The target was a small ribosomal subunit protein uS10 domain-containing protein from Apansporoblastina, possibly a single domain of it: MSTVVDKKEEIPTIDLGEVRNITITLSGTDRKIMNKFSKEFYDFIQKFDPSAKEPVILPTAEAVFTTRKSPCGNGTATFSKHTLRVFQRKFDLTAHDKNITRVAEFLKNSTIDAQLKVNF

The starting binder was an antibody Fv, numbered sequentially along each chain: VH: EVQLQQSGAELVRAGSSVKMSCKASGYTFTKYQMNWVKQRPGQGLEWIGYIYPDDGNTKYNEKFKGKTTLTVDKSSSTAYMQLRSLTSEDSAVYFCARGYQSGFASMFLYWGQGTTLTVSS VL: DISMTQGTSSLSARLGDRVTISCRASQDLYDNLNWYQQKPDGTVSLLIYYAKHLKSGVPSRFSGSGSGTDYSLTISTLEQEDIATYFCQQDYGLSDTFGGGTKLEIK

A model of the two together, with the target as the first chain:
Amino acid sequence: MSTVVDKKEEIPTIDLGEVRNITITLSGTDRKIMNKFSKEFYDFIQKFDPSAKEPVILPTAEAVFTTRKSPCGNGTATFSKHTLRVFQRKFDLTAHDKNITRVAEFLKNSTIDAQLKVNF
Amino acid sequence: EVQLQQSGAELVRAGSSVKMSCKASGYTFTKYQMNWVKQRPGQGLEWIGYIYPDDGNTKYNEKFKGKTTLTVDKSSSTAYMQLRSLTSEDSAVYFCARGYQSGFASMFLYWGQGTTLTVSS
Amino acid sequence: DISMTQGTSSLSARLGDRVTISCRASQDLYDNLNWYQQKPDGTVSLLIYYAKHLKSGVPSRFSGSGSGTDYSLTISTLEQEDIATYFCQQDYGLSDTFGGGTKLEIK
Repeated sequence: MSTVVDKKEEIPTIDLGEVRNITITLSGTDRKIMNKFSKEFYDFIQKFDPSAKEPVILPTAEAVFTTRKSPCGNGTATFSKHTLRVFQRKFDLTAHDKNITRVAEFLKNSTIDAQLKVNF
Repeated sequence: EVQLQQSGAELVRAGSSVKMSCKASGYTFTKYQMNWVKQRPGQGLEWIGYIYPDDGNTKYNEKFKGKTTLTVDKSSSTAYMQLRSLTSEDSAVYFCARGYQSGFASMFLYWGQGTTLTVSS
Repeated sequence: DISMTQGTSSLSARLGDRVTISCRASQDLYDNLNWYQQKPDGTVSLLIYYAKHLKSGVPSRFSGSGSGTDYSLTISTLEQEDIATYFCQQDYGLSDTFGGGTKLEIK
């Protein structure tokens, strides 16, 4: 197979910084909001990395806890079961330092919790 | 050298469809998004959308959803744009333009020569 | 969408003049702004990227300036071959948008 690679075109590498591999994990408790934001964010990151893969849907984290209801009942203790679900999406992309700043700004303007990790 | 060669001018009737082409050469076709831009006579430029040839993924300007379909043929390094239900508002010059890789996909480094579409009543 | 306004649709100047074309965005672009030249024959080419950086092969009489919402393209000494229409374009938002263009003519 040919090993010829496209010649690197002279473009603004000057003010953008180094190229980094980054991982972004989104977390939220509303599935509908998470799905909508994940789509918008995926569209956004494709401007920087056209080869970016679709986000990985991570297993939903569940916490189940029980609280005692008011003891006003029939002489038996009753309990309420509460389930907290945390929906998570993982994005991997490659971006210059300047574009990582744009990503961070995009994430700051949302209600979704986001963790950004730079991989070396 | 990178070149984008577009198909020739089209004269079509209103209500019909048209499909125009943009043949790419001088680079690895699948590595870059192919953008399409509309320019009505005497008017500015309007972004239509892009297609990423590697996986066929598309993004459209909302104004052009339903009007436009972008496709590629990887074996011929050719991008296509189909416009349907043509009206006089679709009379324009249409450009293909290749973006840059890695963070500048919407920086249009290379432009085709344009395809003139005239829609007659 | 981010709207882009070029305040002048047509501009006449003499050979040798300094010409400045303005572009205003509806929000901060953080220098994510490009300038394109469209020659009378319809040919479009990139002149300036990231607000201020000249594309390789573009004459040094062209320069970009500005920040935030206000950007400018300057031709220091107008030449005959510079007769064209000039467009700004933002690539910051989800959708790309272009300014309306400024047609430059020689008087």

The site combined a target loop (D6 to L16), a helix and the loop after it (Y42 to K53), and a second helix bearing R102. Heavy CDR-H3 lay against target I11 and L16, while heavy K59 and light D96 formed salt bridges with target D43 and K47. All structures and outcomes here are predictions, with no affinity measurements behind them.

The first variant, heavy A105P in CDR-H3, scored above the start and became the working design. Alanine had only grazed target K47, whereas proline rested against it. The pose shifted, adding contacts with target N99 and losing hydrogen bonds to target D6. Proline may have helped by stiffening the loop.

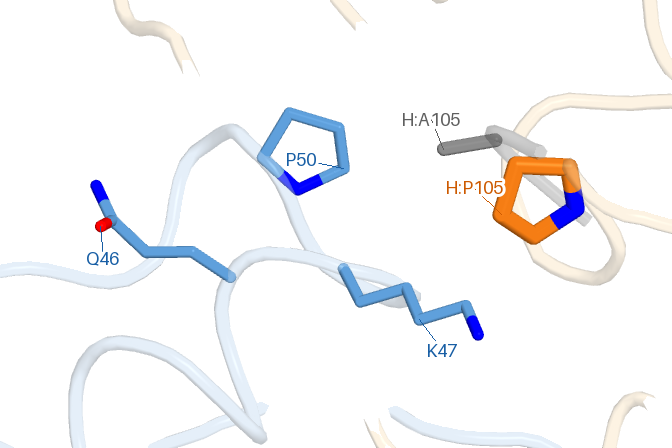
Heavy A105P is shown near target Q46, K47 and P50, with the old side chain gray, the new one orange and target residues blue. Throughout, dashed lines are the polar contacts of just the one model drawn; the discussion ignores those that don't recur across predictions.

Light Y30W and N32H, both in CDR-L1, raised predicted affinity and were kept. Tryptophan traded tyrosine's contacts with target E105 for packing against T101. Histidine retained the hydrogen bond to target R102, leaned against that residue and bonded to the target K98 backbone. Either edit could have supplied the gain.

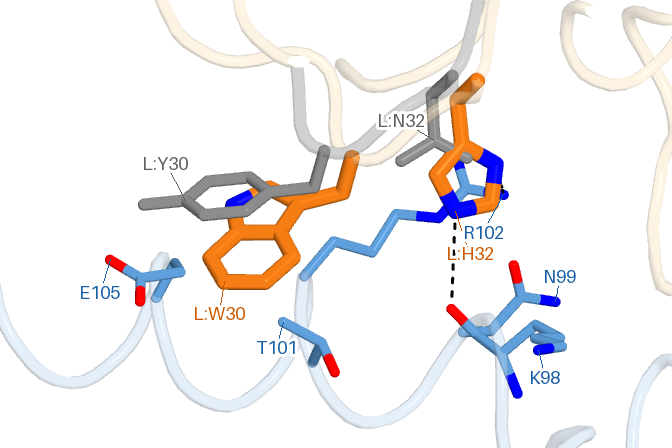
Light Y30W and N32H are shown with target K98, N99, T101, R102 and E105.

Heavy F104I was far inferior by the score. This CDR-H3 phenylalanine had touched target L16, H96 and N99; with isoleucine, the complex could not be placed reliably. A shorter, branched side chain perhaps could not replace the flat ring.

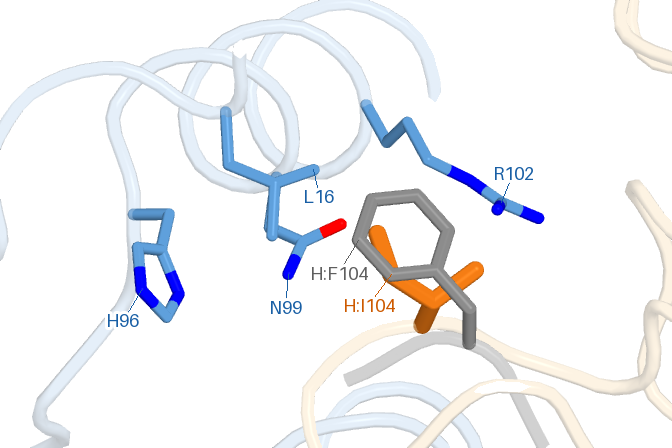
Heavy F104I is shown with target L16, H96, N99 and R102.

Light Y92E, in CDR-L3, scored level with the working design and was not adopted. Tyrosine's packing and backbone hydrogen bond with target R102 gave way to a bond with the target F106 backbone. New contacts elsewhere with target N109 may have offset placing glutamate near the like-charged target E105.

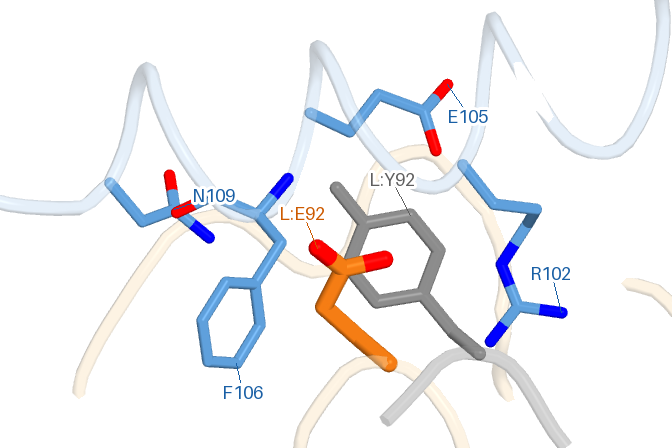
Light Y92E is shown with target R102, E105, F106 and N109.

Light D91Y with Y92F scored far below the working design. Both original residues had hydrogen-bonded to target R102 through their backbones, and the variant had no dependable pose. A bulky ring at light 91 may have disturbed the loop, but the edits were not separated.

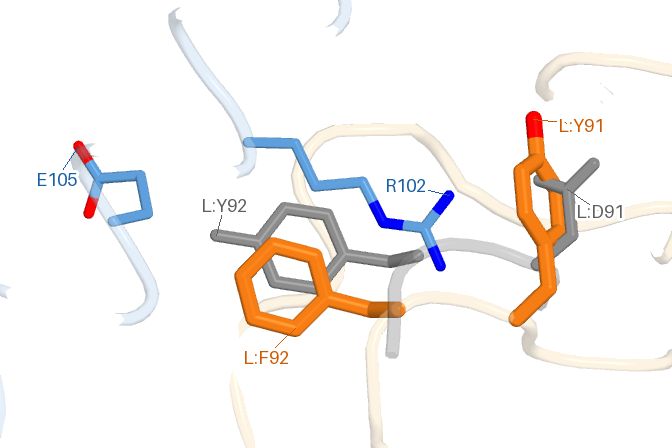
Light D91Y and Y92F are shown with target R102 and E105.

With heavy F104P, predicted affinity was much lower. No trustworthy pose emerged. Proline removed the ring that had reached target L16, H96 and N99 and restricted the backbone, either of which could have unsettled CDR-H3.

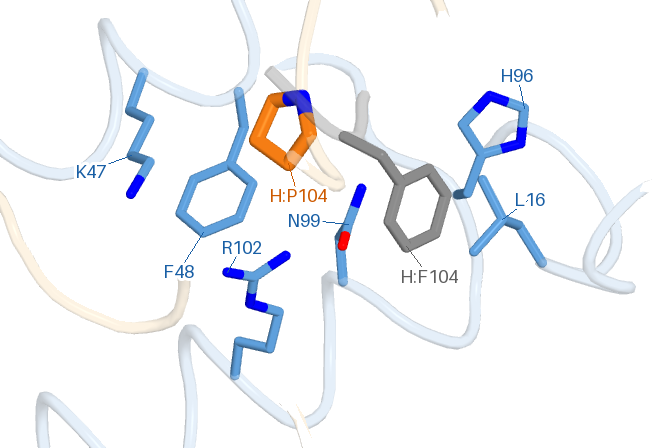
Heavy F104P is shown with target L16, K47, F48, H96, N99 and R102.

Heavy K59E, in CDR-H2, was inferior by the score. Lysine had formed a salt bridge with target D43; glutamate made no lasting contact, and the pose moved. Replacing attraction with repulsion was the likely cost.

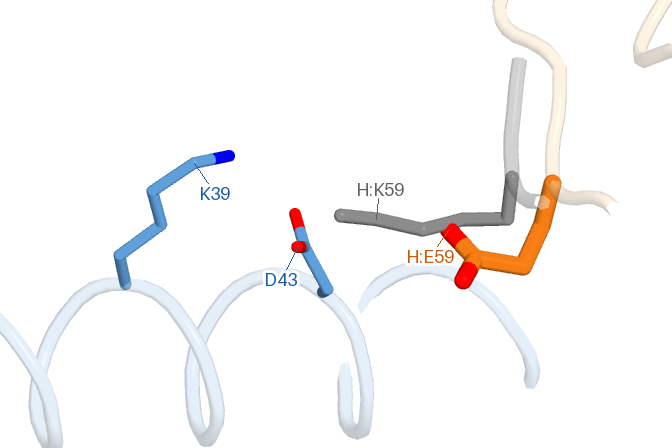
Heavy K59E is shown with target K39 and D43.

Heavy Y100F, in CDR-H3, left the score essentially unchanged and was set aside. Tyrosine had lain against target E9 and I11 and hydrogen-bonded to the I11 backbone. Phenylalanine lost that bond but covered target E10, I11 and P12, suggesting that the hydroxyl was dispensable.

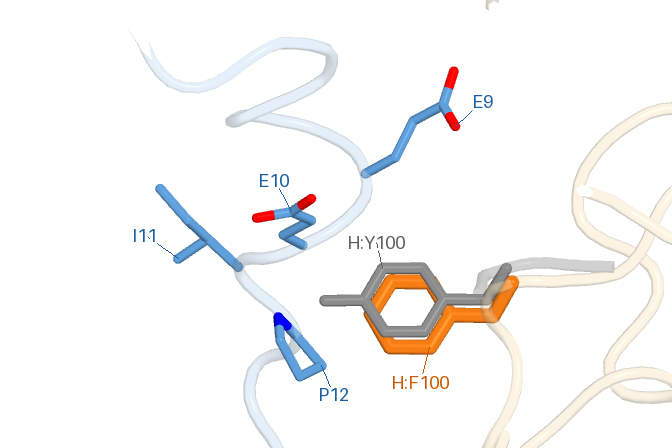
Heavy Y100F is shown with target E9, E10, I11 and P12.

For heavy Y110H, predicted affinity was about the same, and the working design stayed. At this end of CDR-H3, packing against target E9 became a hydrogen bond to it, apparently an even exchange, although contacts with target N99 disappeared elsewhere.

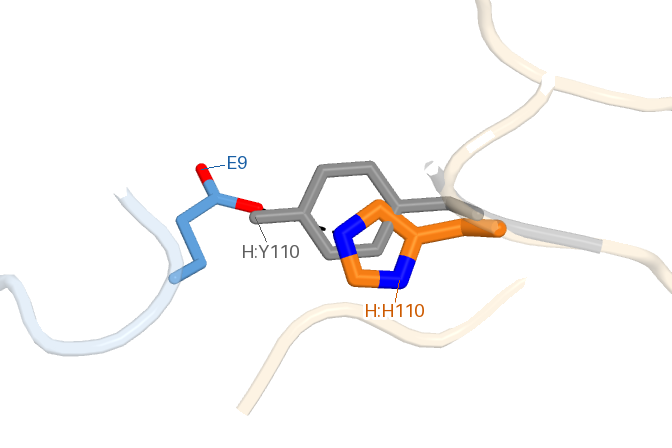
Heavy Y110H is shown with target E9.

Heavy G103Y with M107I, both in CDR-H3, scored far lower. Tyrosine kept glycine's backbone bond to target N99 and added packing against A95 and H96, while isoleucine lost methionine's faint contact with target I11. These contacts did not explain so large a drop, and neither edit could be blamed alone.

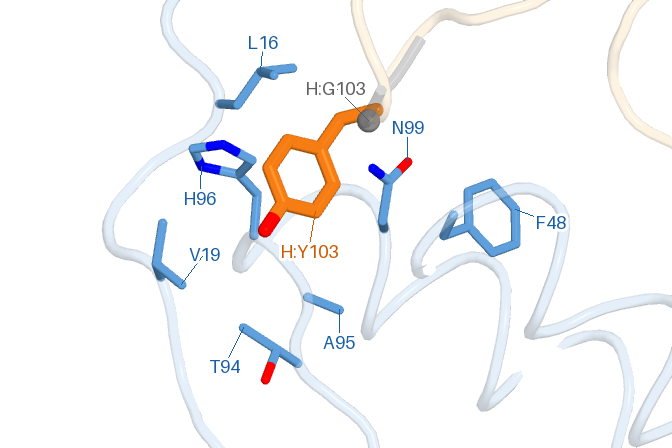
Heavy G103Y is shown with target L16, V19, F48, T94, A95, H96 and N99.

Heavy Y100N lowered predicted affinity. Asparagine only brushed target E10 and P12, giving up tyrosine's hold on E9 and I11. Since phenylalanine had been tolerated, the missing ring was the probable cause.

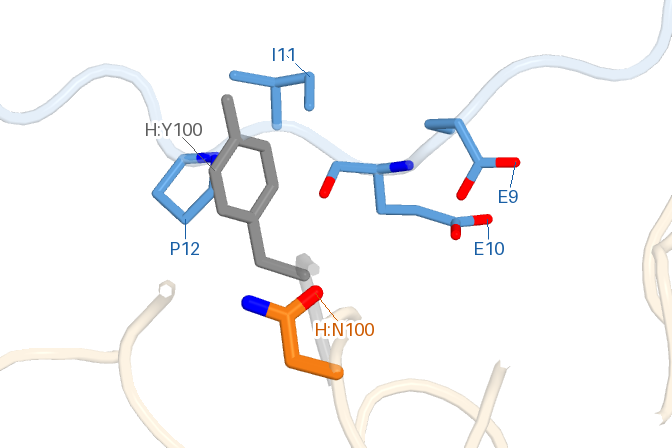
Heavy Y100N is shown with target E9, E10, I11 and P12.

Heavy F104Y scored below the working design. Tyrosine still met target L16 but no longer H96 or N99. Alongside the isoleucine and proline results, this suggested a space suited to an aromatic ring without an added polar tip.

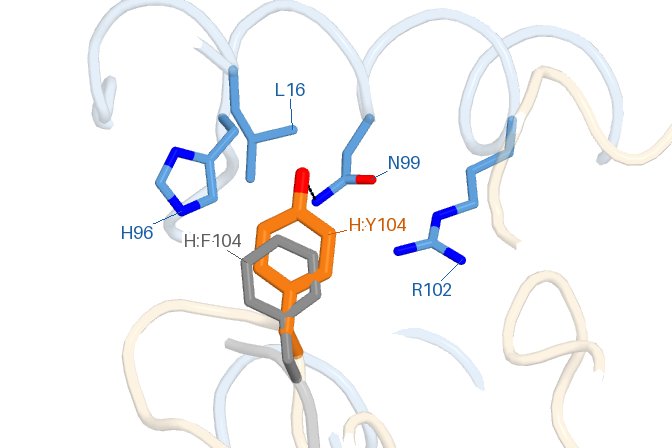
Heavy F104Y is shown with target L16, H96, N99 and R102.

Heavy Q33V in CDR-H1, combined with Q101S in CDR-H3, was superior by the score, and both were carried forward. Valine exchanged glutamine's hydrogen bond to the target K47 backbone for packing against P50, while serine gave up marginal contacts with target L16 and H96. Heavy Y50 and Y52 also gained contacts with target P50 and S51, respectively. A snugger nonpolar fit around that proline may have helped, though neither edit was tested alone.

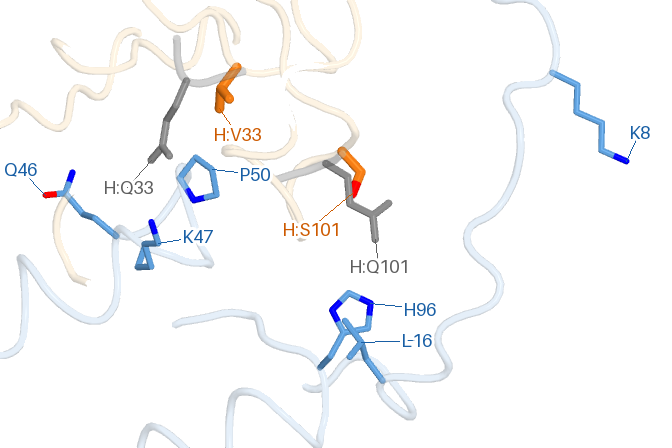
Heavy Q33V and Q101S are shown with target K8, L16, Q46, K47, P50 and H96.

Heavy T28I with light Y92W gave much lower predicted affinity. In CDR-H1, isoleucine replaced threonine's hydrogen bonds to target D6 with mere packing, a poor match for a carboxylate. Tryptophan lay against target R102 and E105 but lost the backbone bond to R102. Heavy D55 also lost its salt bridge to target K53. The damage could have come from either edit or both.

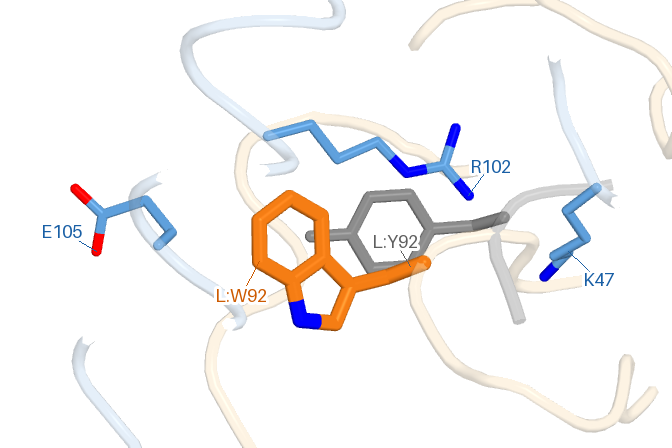
Light Y92W is shown with target K47, R102 and E105.

Heavy G26I with Y110V scored on a par with the working design and was not retained. In CDR-H1, isoleucine lost glycine's slight contact with target V4, while valine, like the tyrosine it replaced, now only skimmed target E9. Both positions appeared peripheral.

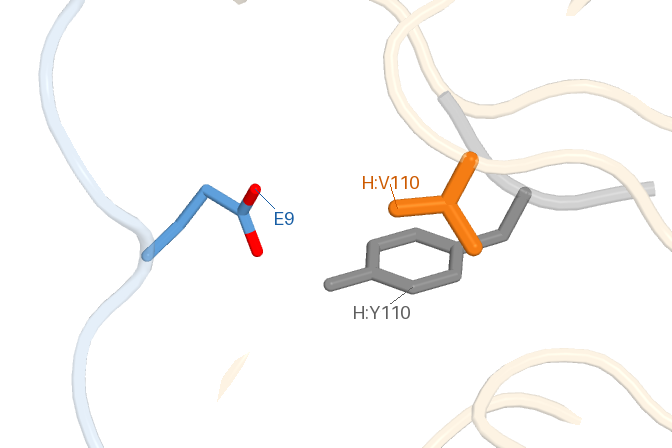
Heavy Y110V is shown with target E9.

Heavy S102L, in CDR-H3, scored above the working design and replaced it. Serine had hardly reached target F48 and P50, whereas leucine nestled against V19, D49, T94 and H96. Neighbouring heavy G103 gained a backbone hydrogen bond with target F48. The larger hydrophobic side chain probably filled space that serine had left empty.

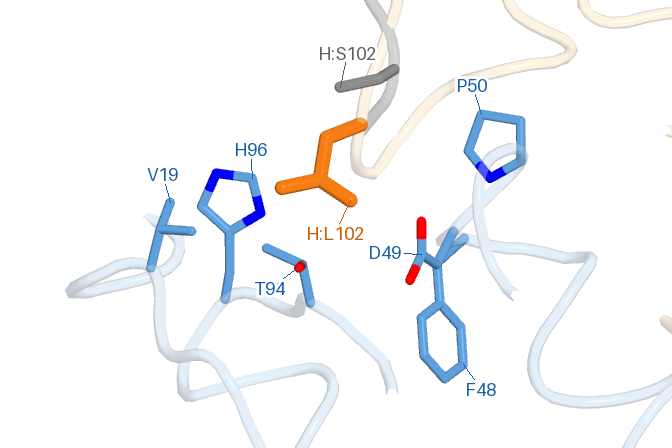
Heavy S102L is shown with target V19, F48, D49, P50, T94 and H96.

This design was the best overall, scoring far above the start with a confidently predicted interface. It carried heavy Q33V, Q101S, S102L and A105P, plus light Y30W and N32H: VH: EVQLQQSGAELVRAGSSVKMSCKASGYTFTKYVMNWVKQRPGQGLEWIGYIYPDDGNTKYNEKFKGKTTLTVDKSSSTAYMQLRSLTSEDSAVYFCARGYSLGFPSMFLYWGQGTTLTVSS VL: DISMTQGTSSLSARLGDRVTISCRASQDLWDHLNWYQQKPDGTVSLLIYYAKHLKSGVPSRFSGSGSGTDYSLTISTLEQEDIATYFCQQDYGLSDTFGGGTKLEIK

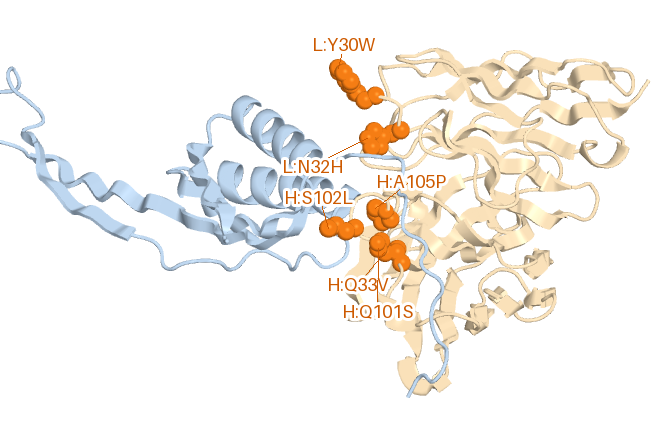
The final complex is shown with the target pale blue, the binder pale orange and the side chains that differ from the start as orange spheres.

For this target, the predictions favored a largely nonpolar heavy CDR-H3: an aromatic ring at 100 against target I11, leucine at 102 reaching target V19, T94 and H96, phenylalanine at 104 beside target I11, I14 and L16, and proline at 105 against target K47 and F48. Around it, they favored lysine at heavy 59 opposite target D43. Heavy V33 against target P50 and the light W30 and H32 pair were supported only as parts of double edits. The untested salt bridges from heavy D55 to target K53 and light D96 to target K47 completed the modelled rim, while heavy 110 tolerated change.

The predictions argued against replacing heavy F104, removing the ring at heavy 100 or reversing the charge at heavy 59. With less certainty about the individual edits, they also favored keeping heavy T28, G103 and M107 and light D91, and avoiding tryptophan at light 92.